A tyrosine on a strand, beside a helix that presents two acidic side chains and a glutamine, marks this site on a substrate-binding domain-containing protein from Acinetobacter. The binder is a nanobody (VHH), numbered sequentially rather than by an antibody scheme. All structures and binding effects described here are computed, and none has been measured.

Target sequence: LCNKALFLFHKIVKVEILPVTALYNNQPKYSFNELFPLLSYSKQAYLRKCVDDIIENQLNYRILYETDNASDLKELVLQGLGIAWLPKLLVEKEIAENKLKIVEPINFHTYQDVYIIRRKIVLSKRINYIWDFLTSQEFK

Starting nanobody: QVQLVESGGGLVQPRGSLRLSCAASGFISSFNFMSWYRQAPGKEREMVSTIKLDSGRTNYSDSVKGRFTISRDNAKNTVYLHMNSLKPEDTAVYYCNATNRDDNPWGQGTQVTVSS

Co-folded model of the target and the binder:
Amino acid sequence: LCNKALFLFHKIVKVEILPVTALYNNQPKYSFNELFPLLSYSKQAYLRKCVDDIIENQLNYRILYETDNASDLKELVLQGLGIAWLPKLLVEKEIAENKLKIVEPINFHTYQDVYIIRRKIVLSKRINYIWDFLTSQEFK
Amino acid sequence: QVQLVESGGGLVQPRGSLRLSCAASGFISSFNFMSWYRQAPGKEREMVSTIKLDSGRTNYSDSVKGRFTISRDNAKNTVYLHMNSLKPEDTAVYYCNATNRDDNPWGQGTQVTVSS
Repeated sequence: LCNKALFLFHKIVKVEILPVTALYNNQPKYSFNELFPLLSYSKQAYLRKCVDDIIENQLNYRILYETDNASDLKELVLQGLGIAWLPKLLVEKEIAENKLKIVEPINFHTYQDVYIIRRKIVLSKRINYIWDFLTSQEFK
Repeated sequence: QVQLVESGGGLVQPRGSLRLSCAASGFISSFNFMSWYRQAPGKEREMVSTIKLDSGRTNYSDSVKGRFTISRDNAKNTVYLHMNSLKPEDTAVYYCNATNRDDNPWGQGTQVTVSS
């Protein structure tokens, strides 16, 4: 329960969140055309809201698993248990290696804005320097 | 190929406790995850708890955190669900599940009923 009035927020990057699934016979094991098992984030997780905002009332799914640990979702999706929405950086190697496939259509990709946050109170010179450095950078 | 058999279900009073067991016919160390799921009448099967077998890391649904504990005994090829502070909404058939790259067996389930 963050009181926004006491903090400064700075967006540093927009992270692409991709729906991925394992392959079966060189094809995506699951698709959006039928009821699919969803490997989901916990209800309180920020990424849960990001995903729900784009798939609720649009796709037909059953939540099979819930966790706040994206690495566990990655392991479960690699085992072929469903579709998971995962940060591109977490799965790009497995996509390149054809262990995971992005599920089409592309309009079910979403994004997470990444912020750095500090208190508005007076901070040490070292913390201000780090803050100024990070807020001046462009991240991909 | 590996068969999972659940036991330990039954009728229990609210705030009571139960321990469920899931015995495997083979080595549980061959799986990446073992989990408990439950299904109440008219509802979809939902995850209750999971243990990652290489690290021992556990995961719980929000509805059971702080009340349920998953554990394992590799020597007995058994996973347990210790259920405390039981509530009527915990009434369901509880299923054991295991998974790795090649296999995803389910048990046949054990009934847990919490009533006043």

The target's strand carries Y65, and its helix carries D72, E75, L76, L78 and Q79, with L81 in the loop beyond. The nanobody's framework and CDR2 lie against the strand, while all three CDRs reach the helix. The starting design serves as the current lead until a variant improves on it.

The first variant, T50->S in CDR2, is predicted to weaken binding. The binder's T50 packs against the target's Y65, whereas the serine variant cannot be placed on the target with confidence. Serine keeps the hydroxyl but lacks the methyl group, which may be what fits against the ring.

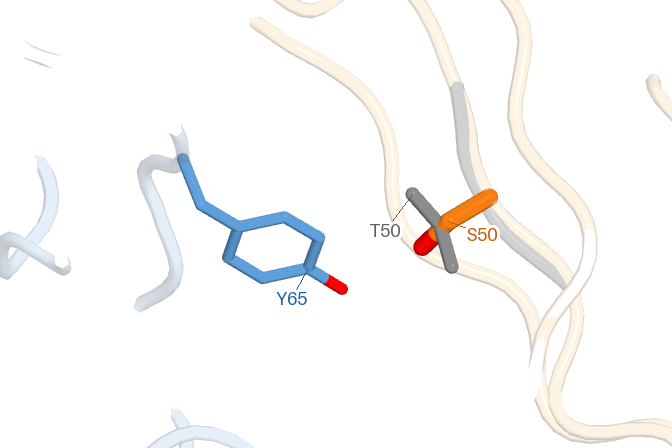
T50->S beside target Y65, overlaid on the earlier pose, with the old side chain gray, the new one orange and target residues blue. These views use one predicted model apiece and draw its polar contacts as dashes; the text counts only contacts that most of the models share.

F33->W, in CDR1, is expected to hurt. The phenylalanine rests on the target's D72, E75 and L76, and tryptophan leaves the docking uncertain. Its larger ring probably does not fit this patch of helix.

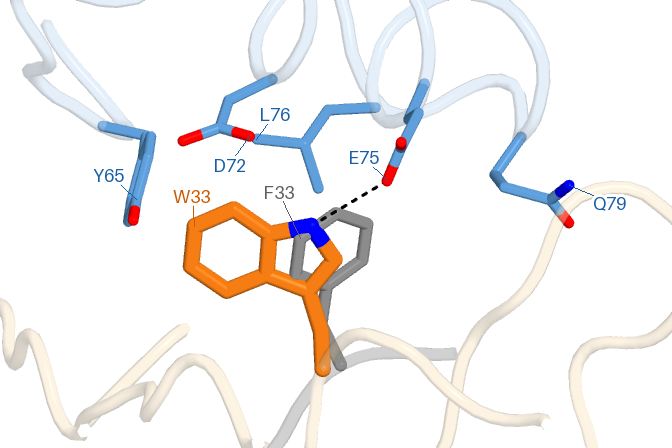
F33->W among target Y65, D72, E75, L76 and Q79.

With T99->S in CDR3, computed binding goes up sharply. Serine preserves the hydrogen bond to the target's Q79 but gives up threonine's packing on L81. Elsewhere, the binder's K52 comes to rest against D72, and its N32 stops packing on Q79. Removing the methyl group may let the hydroxyl meet Q79 with less crowding. This variant becomes the current lead.

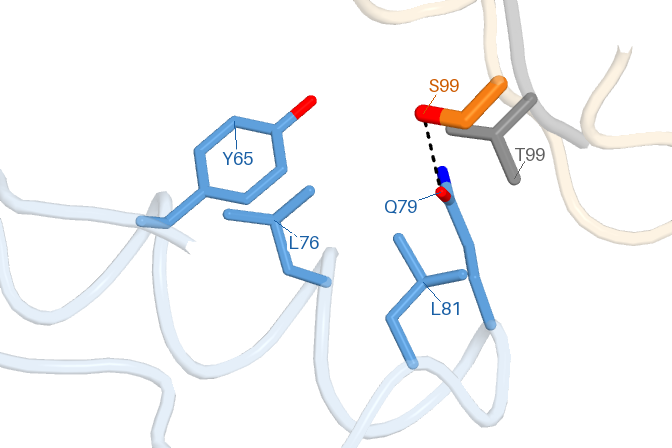
T99->S with target Y65, L76, Q79 and L81.

N32->T, in CDR1, brings a further predicted gain. Both side chains hydrogen-bond to the target's Q79, so the visible difference lies in the binder's charged residues: K52 moves its salt bridge from E75 to D72, and R101 pairs with E75. The shorter, branched threonine may settle the loops into this arrangement. T32 joins S99 in the current lead.

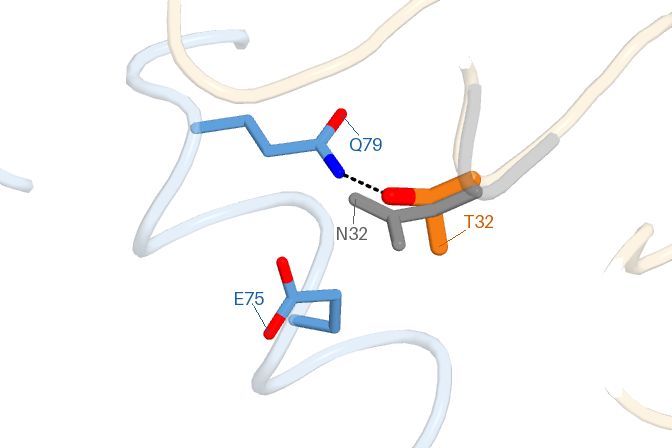
N32->T near target E75 and Q79.

Combining F33->W, R57->Y and R101->K is predicted to weaken binding greatly, and no reliable pose emerges. In the current lead, F33 packs on the helix, R57 of CDR2 pairs with the target's D72, and R101 of CDR3 pairs with E75 while lying against L78. Tryptophan is already unfavorable alone, but the blame cannot be divided among these mutations.

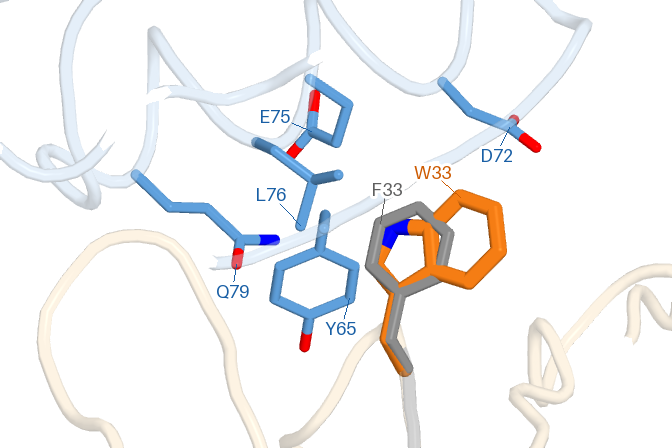
F33->W overlaid on the earlier pose, with target Y65, D72, E75, L76 and Q79.

K52->Y, in CDR2, gives a large predicted loss. The lysine forms a salt bridge with the target's D72, and the tyrosine variant has no dependable placement. A neutral ring is probably a poor substitute for a flexible cation beside a carboxylate.

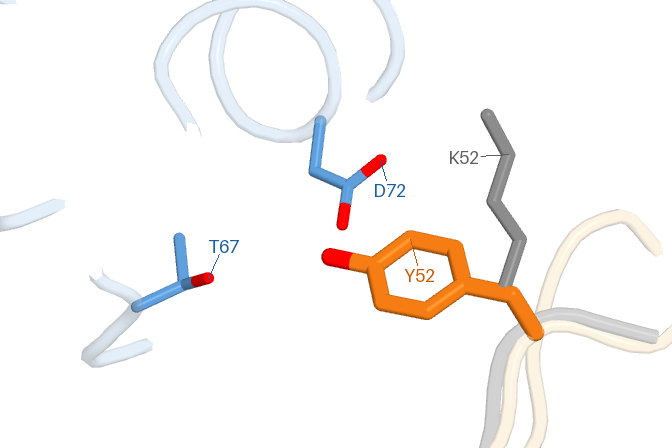
K52->Y overlaid on the earlier pose, near target T67 and D72.

N104->I, in CDR3, is expected to hurt badly. The asparagine only grazes the target's L81, and isoleucine, although a plausible partner for leucine, makes no lasting contact. The binder's F33 and R101 both lose touch with E75, while K52 gains a salt bridge to it. These shifts suggest that the mutation acts indirectly, through the shape of the loop.

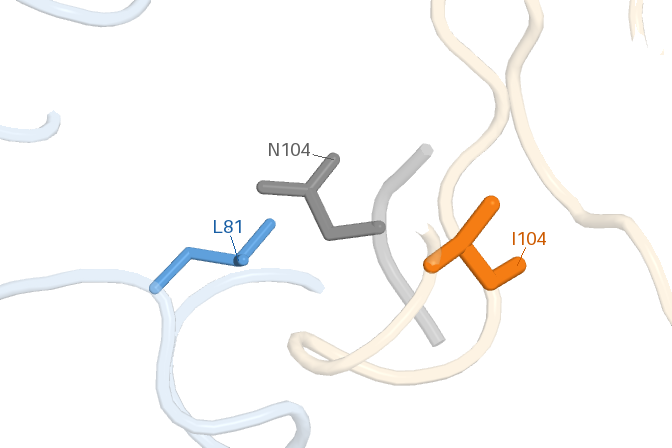
N104->I beside target L81.

Computed binding also falls steeply with N100->L in CDR3. The asparagine merely brushes the target's Q79, yet the leucine variant cannot be docked convincingly. So slight a contact does not explain the loss, and the asparagine may instead support the loop's conformation.

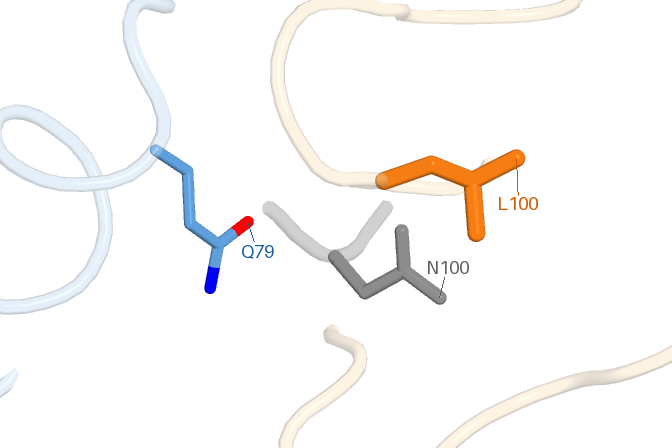
N100->L beside target Q79.

K52->P is predicted to be very harmful. Proline cannot replace the salt bridge to the target's D72, and the pose becomes uncertain. It may also distort the CDR2 backbone, but the simplest inference from proline and tyrosine together is that this position needs its positive charge.

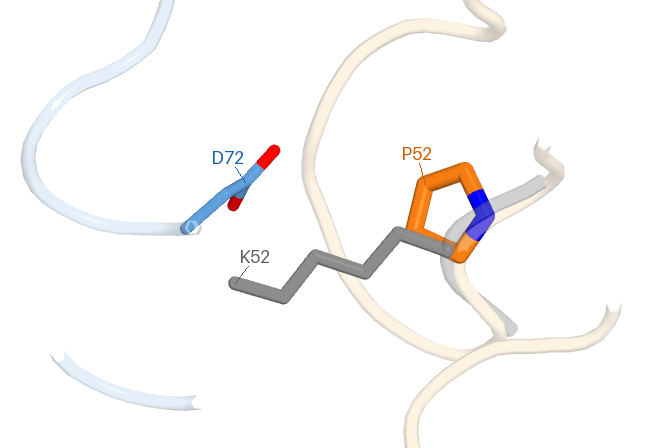
K52->P overlaid on the earlier pose, near target D72.

I28->T, in CDR1, is predicted to be harmless, with no real gain either. Neither side chain holds a steady contact with the target. The target's E75 exchanges partners, from the binder's R101 to K52, which suggests that either can serve. The mutation is not carried forward.

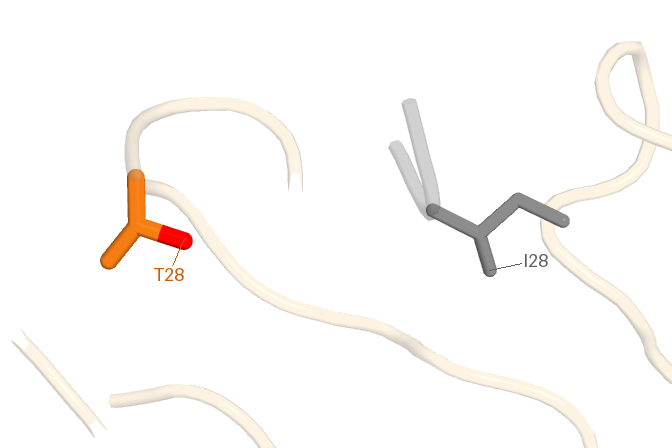
I28->T, with the old binder overlaid on the new pose and no target residue close enough to draw.

R57->G is predicted to weaken binding severely. Glycine removes the side chain that pairs with the target's D72, and no trustworthy pose remains. The binder's K52 apparently cannot make up for it, although glycine could also loosen the loop.

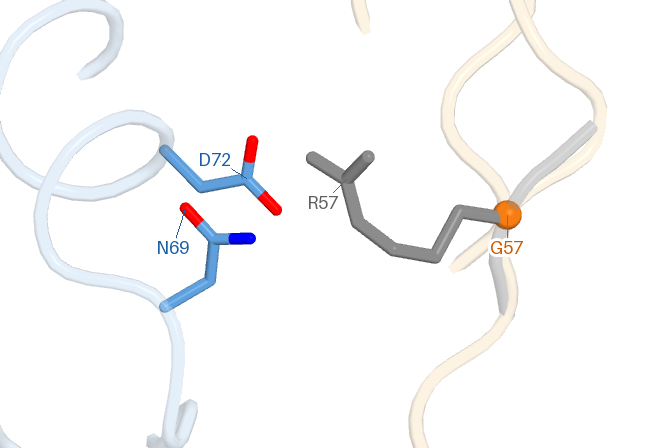
R57->G overlaid on the earlier pose, near target N69 and D72.

Together, F33->Y, R57->E and R101->Y produce a large predicted loss and leave the binding mode unresolved. The variant adds a hydroxyl to the ring that packs on the helix, removes the arginine paired with the target's E75, and puts a negative charge where an arginine met D72. Repulsion is a likely contributor, though no mutation is isolated here.

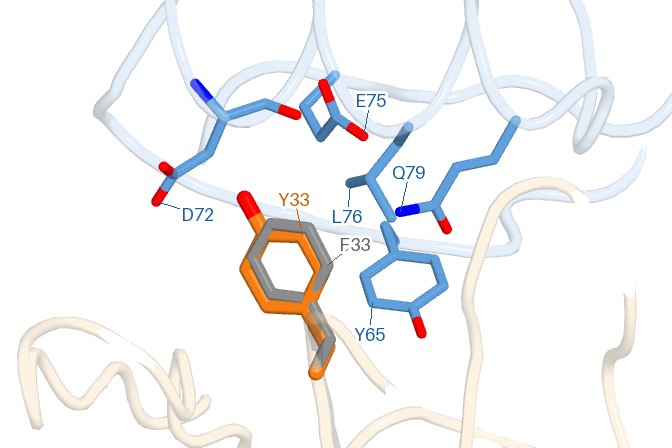
F33->Y overlaid on the earlier pose, with target Y65, D72, E75, L76 and Q79.

F33->W alone, now in the background of T32 and S99, is expected to hurt greatly. Once more, phenylalanine's packing on the target's D72, E75 and L76 gives way to an uncertain pose. The smaller residues introduced nearby do not seem to make room for tryptophan.

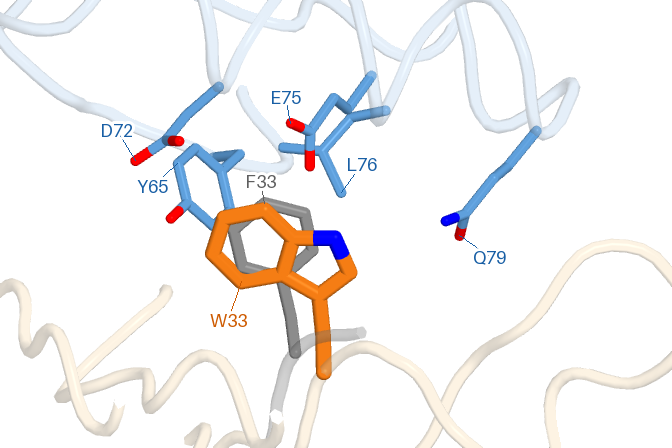
F33->W with target Y65, D72, E75, L76 and Q79 around it.

The combination of S35->G, R101->H and D102->E is predicted to strengthen binding. In CDR1, glycine gives up serine's faint contact with the target's Y65. In CDR3, histidine drops arginine's salt bridge to E75 but keeps the packing on L78 and extends it to Q79, while position 102 has no steady target contact with either acid.

Meanwhile the binder's K52 picks up E75 in addition to D72. Its Y37 loses a hydrogen bond to the backbone of the target's L64, and its N59 no longer packs on T67. A ring lying against the helix while lysine covers the charge is a plausible source of the gain, but no single mutation can be credited. All three pass into the current lead.

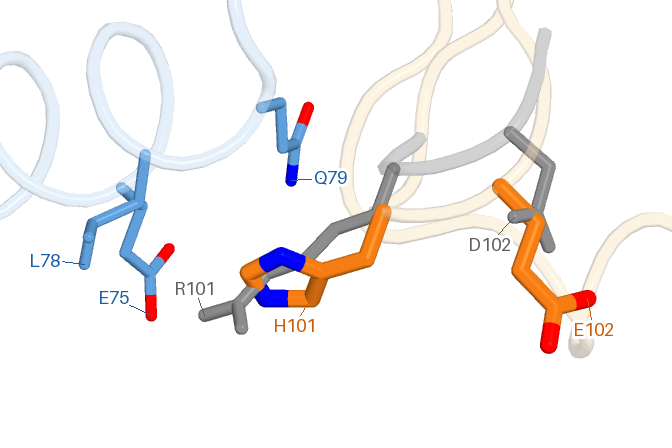
R101->H and D102->E near target E75, L78 and Q79.

Computed binding goes far down when F33->Y, T50->R and R57->K are made together, and the complex is no longer modelled with confidence. In the current lead, F33 packs on the helix, T50 both packs on and hydrogen-bonds to the target's Y65, and R57 pairs with D72. Arginine may be too long for the space beside Y65. Because the mutations come together, the result does not show whether lysine alone could serve at position 57.

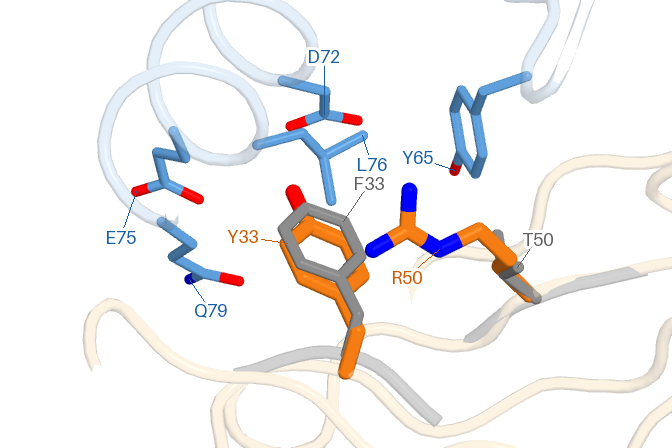
F33->Y and T50->R overlaid on the earlier pose, with target Y65, D72, E75, L76 and Q79.

S99->R is predicted to be strongly harmful. Serine hydrogen-bonds to the target's Q79, whereas the arginine variant finds no convincing pose. Since serine also outperforms threonine, the space here is probably tight.

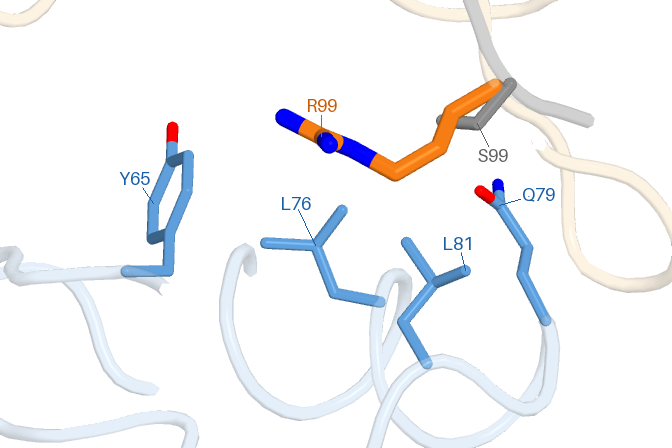
S99->R overlaid on the earlier pose, with target Y65, L76, Q79 and L81.

R57->F results in a large predicted loss. Phenylalanine offers no charge to the target's D72, and the docking is again unreliable. With both glycine and a bulky ring unfavorable on their own, the missing salt bridge is a likelier cause than size.

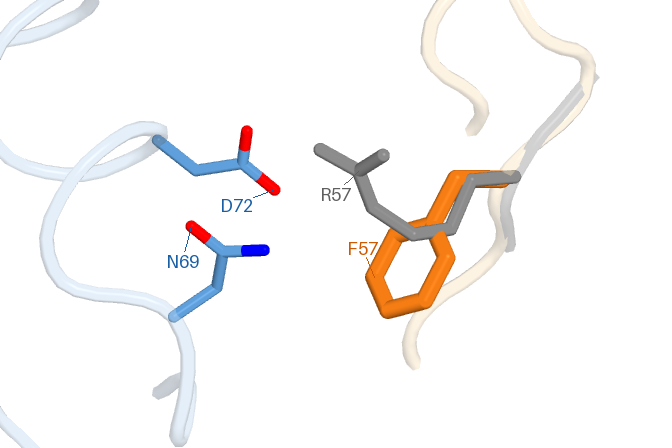
R57->F overlaid on the earlier pose, near target N69 and D72.

The best design overall carries N32->T, S35->G, T99->S, R101->H and D102->E. It is predicted to bind far more strongly than the starting nanobody, through a confidently modelled interface.

Final nanobody: QVQLVESGGGLVQPRGSLRLSCAASGFISSFTFMGWYRQAPGKEREMVSTIKLDSGRTNYSDSVKGRFTISRDNAKNTVYLHMNSLKPEDTAVYYCNASNHEDNPWGQGTQVTVSS

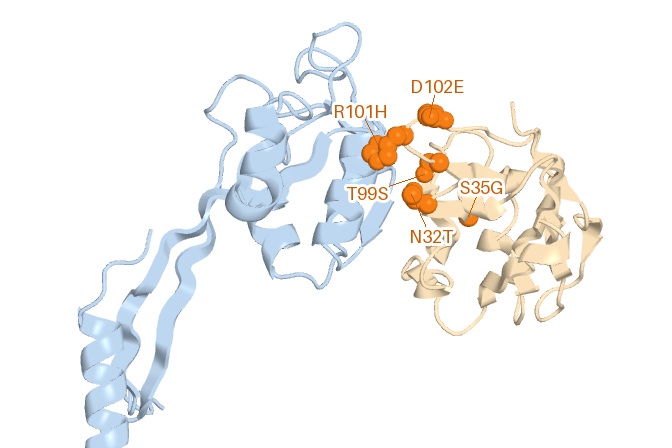
The whole final complex, with the target pale blue, the binder pale orange and the side chains that differ from the start as orange spheres.

Against this target, the predictions favor positive charge facing the acidic helix, with the binder's K52 reaching D72 and E75 and its R57 reaching D72. They favor phenylalanine at binder position 33 against D72, E75 and L76, and small hydroxyl side chains toward Q79, threonine at 32 and serine at 99. Histidine at 101 suits L78 and Q79, at least alongside G35 and E102. Along the strand, the binder's T50, M47 and N59 meet Y65, while its Y37 and E44 pack on L64 and R62, although only position 50 among these is varied.

The predictions argue against removing the charge at binder position 52 or 57, enlarging 33 or 99, and trimming 50 to serine. They also disfavor aliphatic replacements for the binder's N100 and N104, even though these asparagines make little contact with the target.